# Fitting a nanobody to a helix and a strand edge

How can one binder satisfy both a greasy helix and the polar edge of a strand? Nonpolar side chains need close-fitting cover, while exposed backbone groups need hydrogen-bond partners to replace water. This site on NADH dehydrogenase [ubiquinone] 1 alpha subcomplex assembly factor 3, from Rhodospirillales, presents both demands.

Target sequence: MDITPLVPGSLKVVQGYGDCRFRISGKVHEGSVLIFPEFVVSWDVVDVSTTALMALVPLVAETEIELLLLGTGKTAFFLEKTLRQAFREHGIALEGMDTGAACRTYNVLATEGRRVAAALIAVD

Starting nanobody: QVQLQESGGGLVQAGGSLRLSCVASGRTIEDNTMVWFRQAPGKERKFVAAILADTILRAESVKGRFTISRDNAKNTVHLQMNSLKPEDTAVYYCHSYPLLLSPKYWGKGTQVTVSS

In silico complex, binder last:
């Protein structure tokens, strides 16, 4: 699926996803990822879990983002209050949705210059 | 109170390998997120890799070359660095992020220098 927007060449955007990979700014990334406007991080998980999300906190706490989008893949995942609080303590809102929706929402917000990142569980 | 001590840095030629260790004392780090950051002269600190239980994160620039692991029996986290490049030259810092405890801990860093 190709969802490439018109953007500056330096901005990391999701151009496609599926087959457990993402195409981001011309490069294929196998598996789940954490994407920022400036860089990409490999996220070695297959499903969302509290541990998988808590592992992101020290990294995102060292960034300037205000919003972390969570693409939950195929698994419905309820974002508990304590998990939301862990991110909120660093000024970061956490919003869950399916991976495709997260990719598209990230592209829109990043292109608008919002301080956003996306944690994306890979899907088939 | 946790104290973190990095070791294993040094001078190495491009294409070489180094293994960094971070030994924690005071309290166990088994339940903490353990992170490696690096900082080149005049640059901002950059994320390298993190581990929490079975979850691993790695910067794209080091995926396939660096492996993070932990040895809970020795209260130690490791960073195996292979296929080193001059751009990997930096001070590498170990960072402990406890989910239940307020204070976060940083090591003093260990210098890695990769010559071309």
């Amino acid at each position: 699926m190709d969802i490439t927007p018109l953007v500056p060449g330096s901005l990391k955007v999701v151009q496609g996803y599926g087959d457990c990979r993402f195409r981001i700014s011309g490069k294929v990334h196998e598996g789940s990822v954490l994407i920022f406007p400036e860089f990409v991080v490999s996220w070695d998980v297959v499903d969302v879990s509290t541990t998988a999300l808590m592992a992101l906190v020290p990294l995102v706490a060292e960034t300037e983002i205000e919003l972390l989008l969570l693409g939950t893949g195929k698994t419905a995942f309820f974002l508990e209050k304590t998990l939301r609080q862990a991110f909120r303590e660093h000024g970061i809102a956490l919003e869950g949705m399916d991976t495709g929706a997260a990719c598209r929402t990230y592209n829109v917000l990043a292109t608008e210059g919002r301080r956003v990142a996306a944690a994306l569980i890979a899907v088939d | 109170q946790v104290q973190l001590q990095e070791s294993g840095g040094g001078l190495v030629q491009a294409g070489g390998s180094l293994r960094l260790s971070c030994v924690a004392s005071g309290r166990t780090i088994e339940d903490n997120t353990m992170v490696w950051f690096r900082q080149a002269p005049g640059k901002e600190r950059k994320f390298v890799a993190a581990i929490l239980a079975d979850t691993i994160l790695r910067a794209e620039s080091v995926k396939g070359r660096f492996t993070i692991s932990r040895d809970n029996a020795k209260n130690t986290v490791h960073l195996q660095m292979n296929s080193l490049k001059p751009e990997d030259t930096a001070v590498y810092y170990c960072h402990s992020y406890p989910l239940l405890l307020s204070p976060k801990y940083w090591g003093k860093g260990t210098q890695v220098t990769v010559s071309s």

All structures and binding effects here are computed, and none has been measured. Numbering is sequential along each chain and follows no antibody scheme.

At the start, the nanobody's CDR2 runs beside the target's strand edge and loop from Val40 to Asp44, and all three CDRs touch the helix from Thr51 to Glu62. Mutations are always in the nanobody. Each mutant is compared with the reference, the best design so far, and is set aside unless it becomes the new reference.

## The helix face and its borders

The binder's Leu52 lies against the target's Thr51, Met54 and Ala55, and its Leu99 against Met54. What do L52Y and L99V do together?

Predicted binding is far weaker. Both new residues keep those partners, but the binder's Val35 loses the target's Pro58, and its Glu60 no longer packs against the target's Val40. The changed shapes may shift how the nanobody sits.

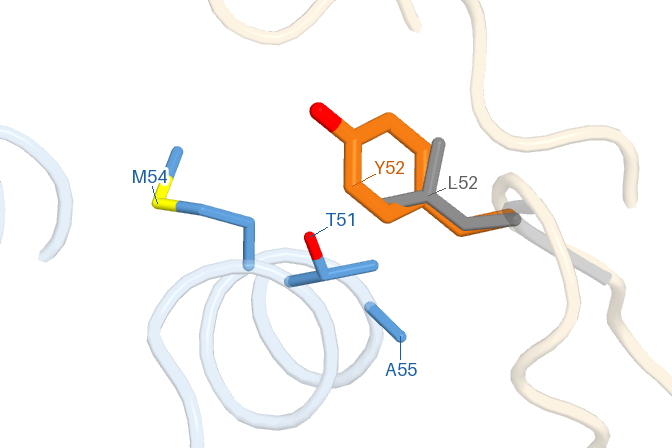
L52Y beside the target's Thr51, Met54 and Ala55, with the old side chain gray, the new one orange and target residues blue. Here and below, any dashes link polar atoms that lie close in one sampled model; the discussion ignores those that don't recur across predictions.

The binder's Ala59 only grazes the target's Val40 and Val41, and its Lys104 grazes His90. How does A59F with K104R fare?

This mutant ranks better and becomes the reference. Its Phe59 meets the target's Phe39, and its Arg104 forms a salt bridge with the target's Glu89, while hydrogen bonds along the strands rearrange. Extra nonpolar cover, the charge pair or both could explain the gain.

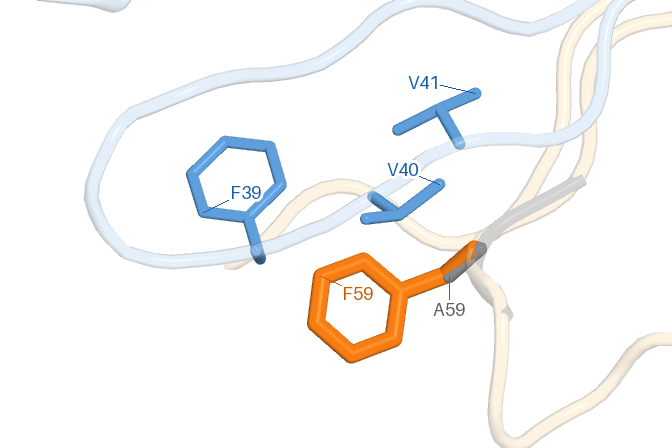
A59F near the target's Phe39, Val40 and Val41.

What follows from A53L, Y97F and L99F? The binder's Ala53 skims the target's Thr51, Leu99 touches Met54, and Tyr97 rests on Val57, Pro58 and His90, hydrogen-bonding to the histidine.

The combination is predicted to be damaging. Leu53 now presses on the target's Thr51 and both phenylalanines keep the old packing, but Phe97 has no hydroxyl for the target's His90. The binder's Arg104 also loses its salt bridge, so polar losses may outweigh the added bulk.

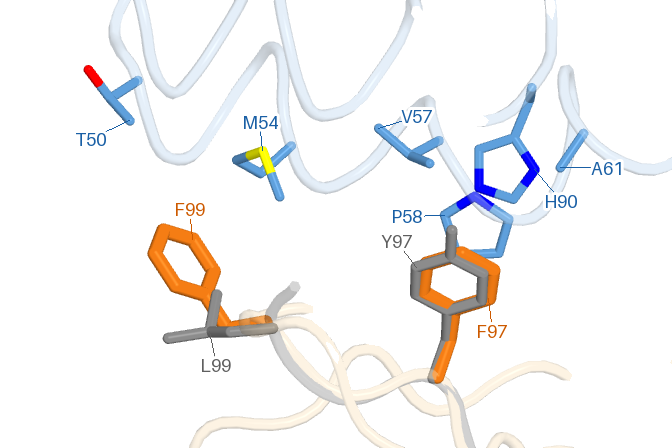
Y97F and L99F near the target's Met54, Val57, Pro58 and His90.

The binder's Ile56 packs against the target's Asp44 and bonds to it backbone to backbone. What if I56L joins Y97I and L99I, changing the residues over the target's Pro58 and Met54 too?

The mutant scores far below the reference, and no reliable bound arrangement emerges. All three replacements are nonpolar, which suggests that greasiness alone is not enough.

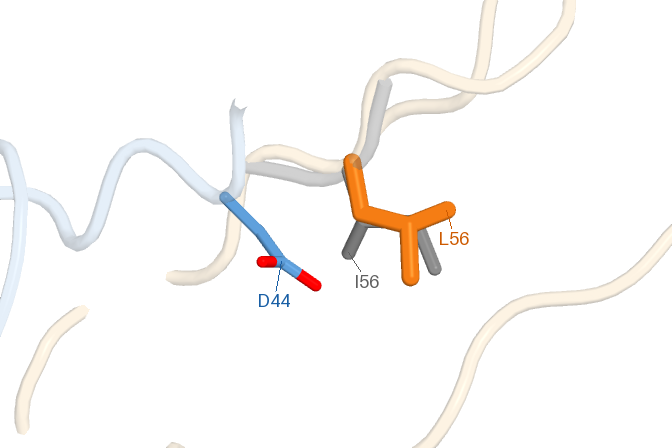
I56L beside the target's Asp44.

How do V35L, L52W and I56K compare, given that the original residues touch the target's Pro58, the Thr51 end of the helix and Asp44, respectively?

This is expected to be a much weaker binder, and its position on the target is uncertain. Lysine might seem a natural partner for aspartate, but nothing here shows such a pair. Crowding by the larger nonpolar side chains is one possible cause.

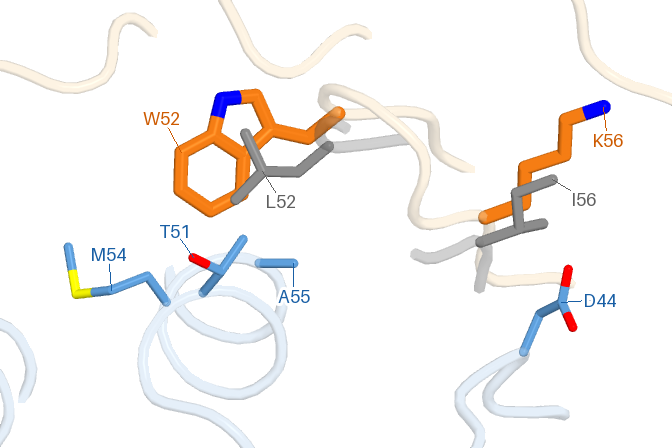
L52W and I56K near the target's Asp44, Thr51, Met54 and Ala55.

The binder's Ala53 skims the target's Thr51, its Leu99 covers Met54, and its Arg104 pairs with Glu89. What is the effect of A53Y, L99V and R104G?

They are predicted to be tolerated, with about the same rank, and the reference stays. Tyr53 packs against the target's Thr51, Val99 hardly reaches Met54, and Gly104 has no lasting contact. Either the lost contacts matter little or the tyrosine compensates. Since L99V passes here, suspicion for the earlier L52Y and L99V result leans toward position 52.

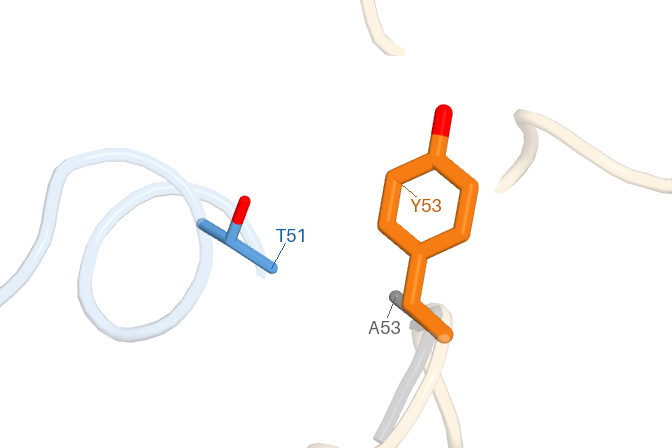
A53Y beside the target's Thr51.

What about V35I with R104T, where the binder's valine touches the target's Pro58 and its arginine pairs with Glu89?

The pair ranks worse. Ile35 still meets the proline, Thr104 makes no stable contact, and the target's Ser42 trades a hydrogen bond with the binder's Arg58 for one with its Lys63. The previous mutant lost the same salt bridge without a net cost, so the contacts leave this decline unexplained.

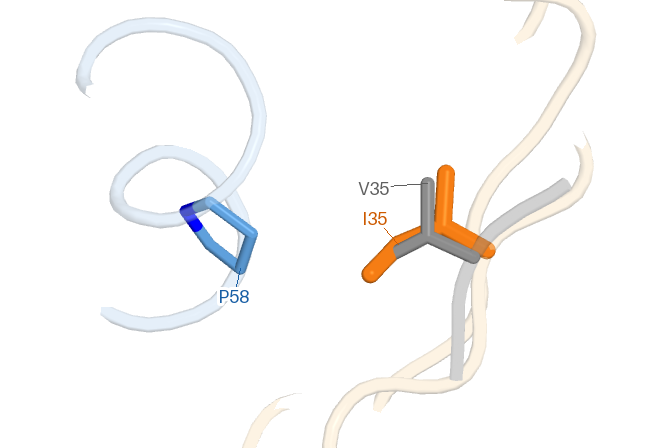
V35I against the target's Pro58.

## Between the helix and the strand

The binder's Thr33 touches the target's Pro58, its Leu52 the start of the helix, and its Ile56 Asp44. Where do T33S, L52I and I56R lead?

Predicted binding is much weaker, with no trustworthy placement of the nanobody. Isoleucine branches closer to the backbone than leucine and may fit the helix differently, but any of the three mutations could be responsible.

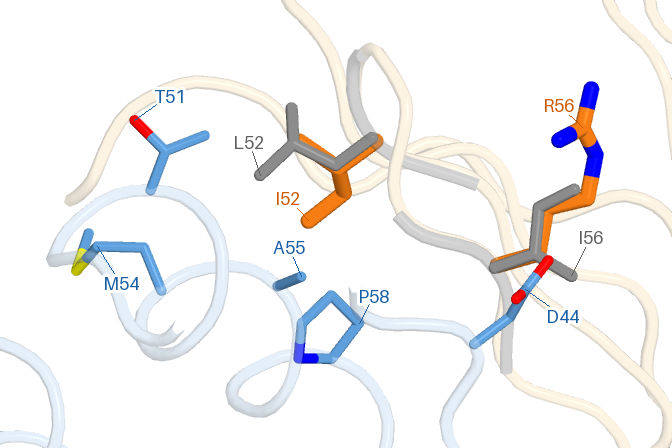
L52I and I56R near the target's Asp44, Thr51, Met54, Ala55 and Pro58.

The binder's Thr55 contacts the target's Val45, Ala52 and Ala55, while its Leu57 nestles among Val41, Trp43, Ala55 and Leu56. How does T55S with L57F perform?

It is predicted to be severely damaging. Ser55 merely brushes its neighbors, while Phe57 keeps the leucine's partners and adds the target's Leu59. The binder's Ile56 stops packing against the target's Asp44, and its Arg104 switches from Glu89 to Glu62. The ring may wedge CDR2 out of place, and the serine may leave a gap.

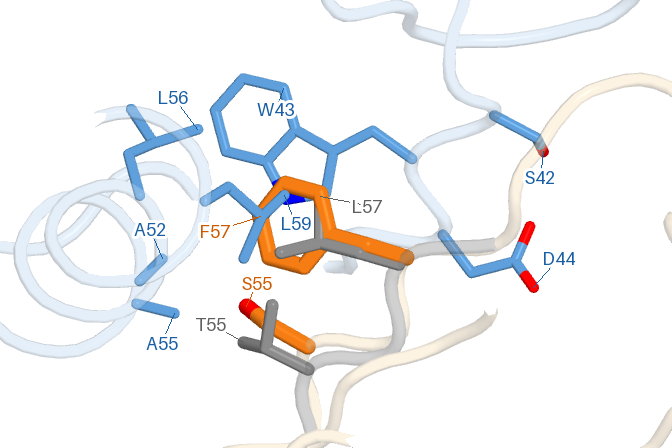
L57F and T55S among the target's Trp43, Ala52, Ala55, Leu56 and Leu59.

What happens with T33I, Y97T and R104N? The binder's Thr33 touches the target's Pro58, its Tyr97 spans Val57, Pro58 and His90, and its Arg104 pairs with Glu89.

The mutant scores level with the reference, which is kept. Ile33 adds the target's Ala55, Thr97 retains only Pro58, and Asn104 finds no regular partner. The bonds to the target's His90 and Glu89 thus appear dispensable here, perhaps because the isoleucine's packing offsets them.

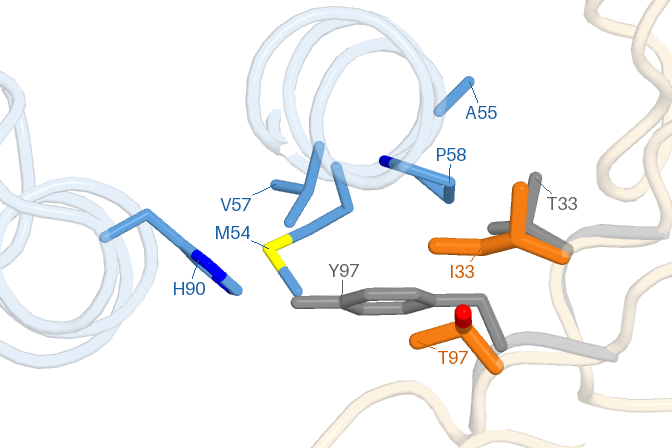
T33I and Y97T near the target's Ala55, Val57, Pro58 and His90.

The binder's Ile56 lies against the target's Asp44, its Arg58 bonds to Ser42 and forms a salt bridge with Asp44, and its Tyr97 bridges the helix and His90. What comes of I56L, R58K and Y97N?

The mutant ranks far worse. The backbone-to-backbone bonds survive, but Leu56 loses the packing and Lys58 loses the salt bridge and a further bond to the target's Ser42. Asn97 reaches only the target's Pro58, and the binder's Arg104 releases Glu89. Backbone pairing apparently cannot make up for these combined losses.

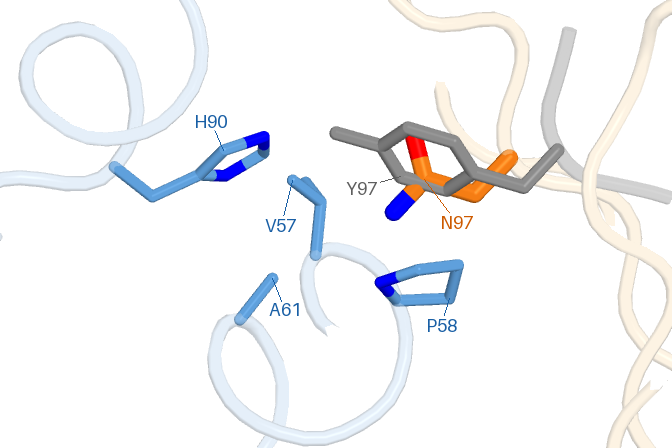
Y97N near the target's Val57, Pro58, Ala61 and His90.

The binder's Thr55 sits against the target's Val45, Ala52 and Ala55, its Phe59 meets Phe39, and its Ser102 has no consistent contact. How do T55V, F59L and S102L fare?

Together they are predicted to be advantageous, and this mutant becomes the reference. Val55 adds the target's Thr51, Leu59 keeps Phe39, and Leu102 remains without a steady partner. Swapping threonine's hydroxyl for a methyl plausibly suits these mostly nonpolar surroundings, though no mutant tests that change alone.

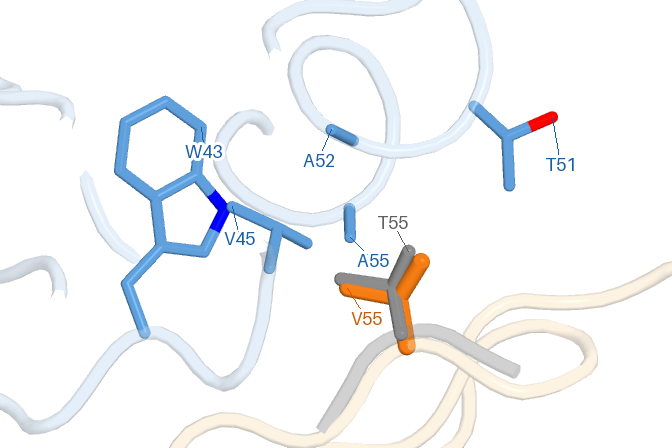
T55V among the target's Trp43, Val45, Thr51, Ala52 and Ala55.

What do L57R, L59K and Y97E bring? The old residues touch the target's hollow beside Trp43, its Phe39, and its Val57, Pro58 and His90, respectively.

A far weaker binder is expected, and no convincing complex is found. Each mutation puts a charge against a largely nonpolar surface, where shedding water is probably costly.

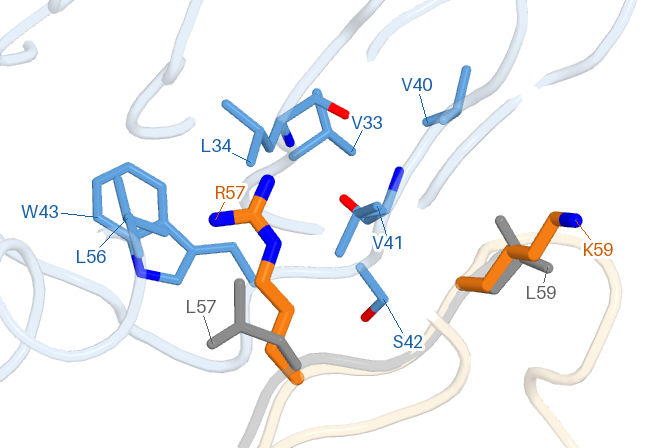
L57R and L59K, laid onto the earlier design's pose, near the target's Val40, Val41, Trp43 and Leu56.

The binder's Leu52 covers the target's Thr51, Met54 and Ala55, its Ile56 pairs with the Asp44 backbone, and its Leu57 fills the hollow beside Trp43. What results from L52V, I56Y and L57T?

The mutant scores well below the reference, by a large margin. Tyr56 gains packing on the target's Asp44, but Val52 keeps only Ala55 and Thr57 only Trp43. The shorter side chains probably leave the helix and hollow underfilled.

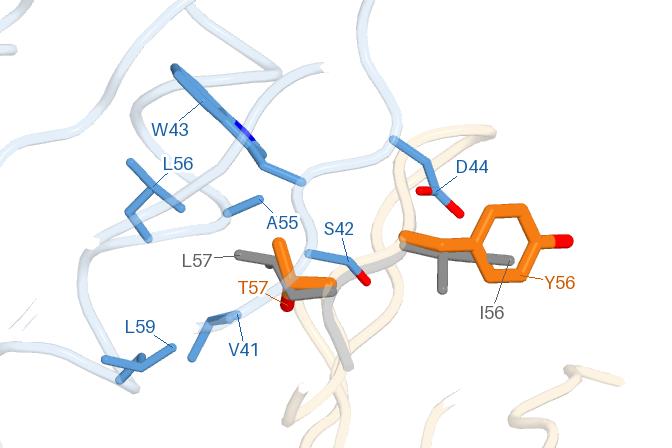
L57T and I56Y near the target's Val41, Trp43, Asp44, Ala55 and Leu56.

## Along the helix

The binder's Val55 touches the target's Val45, Thr51, Ala52 and Ala55, and its Tyr97 touches Val57, Pro58 and His90. How does V55W with Y97F compare?

Predicted binding is far weaker. Trp55 trades the target's Ala55 for Asp44, and Phe97 lacks the bond to His90. The binder's Leu52, Leu99 and Arg45 also lose the target's Thr51, Met54 and Glu62, respectively. Such scattered losses suggest that the tryptophan pries the surfaces apart, although Y97F may contribute.

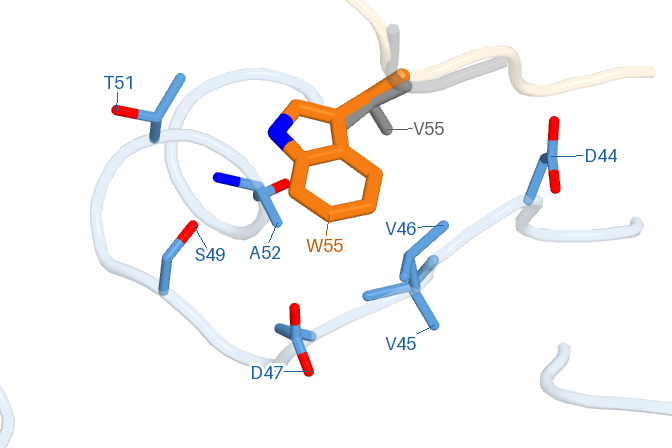
V55W near the target's Asp44, Val45, Thr51 and Ala52.

The binder's Thr33 rests on the target's Pro58 and its Leu99 on Met54. What do T33V and L99P change?

The pair is predicted to be tolerated, ranking about the same without displacing the reference. Val33 adds the target's Ala55, while Pro99 makes no persistent contact. The gain and loss may cancel, or both may be minor.

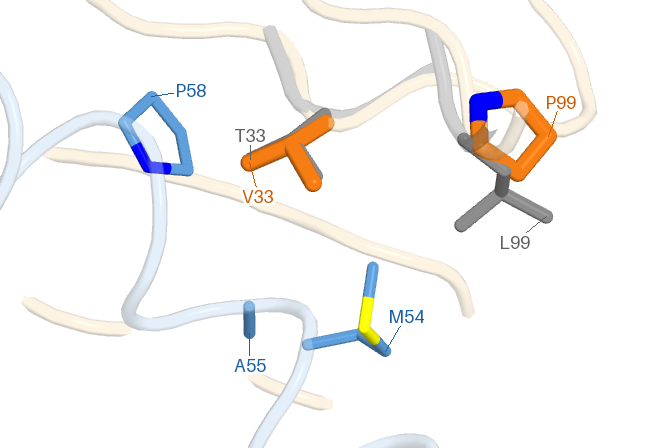
T33V and L99P near the target's Met54, Ala55 and Pro58.

## The interface as a whole

The best design is the T55V, F59L and S102L mutant, which also inherits K104R. It ranks better than the start, and its interface is predicted with confidence.

Its sequence: QVQLQESGGGLVQAGGSLRLSCVASGRTIEDNTMVWFRQAPGKERKFVAAILADVILRLESVKGRFTISRDNAKNTVHLQMNSLKPEDTAVYYCHSYPLLLLPRYWGKGTQVTVSS

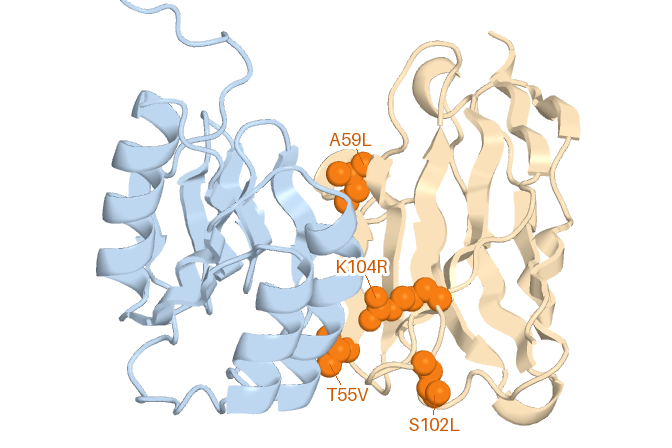
The whole final complex, with the target pale blue, the binder pale orange and side chains that differ from the start as orange spheres.

The predictions favor a snug, nonpolar CDR2. On the binder, that means leucine at 52 against the helix, valine at 55 by the target's Val45 and Ala52, leucine at 57 beside the target's Trp43, and leucine or phenylalanine at 59 over the target's Phe39. The binder's Ile56, Arg58 and Glu60 pair through their backbones with the target's Asp44, Ser42 and Val40. Its framework adds Phe47 against the target's Val41 and Leu59, and Arg45 opposite Glu62.

The favored design covers the target's Pro58 with Thr33, Val35 and Tyr97. Some substitutions at binder positions 33, 53, 97, 99 and 104 are tolerated in combination, so these look more negotiable.

Because mutations always come in groups, the warnings are inferences. Every mutant that alters the binder's Leu52, Ile56 or Leu57 ranks far worse. The predictions therefore favor keeping those three, avoiding serine or tryptophan at 55, and keeping charges off the nonpolar patches.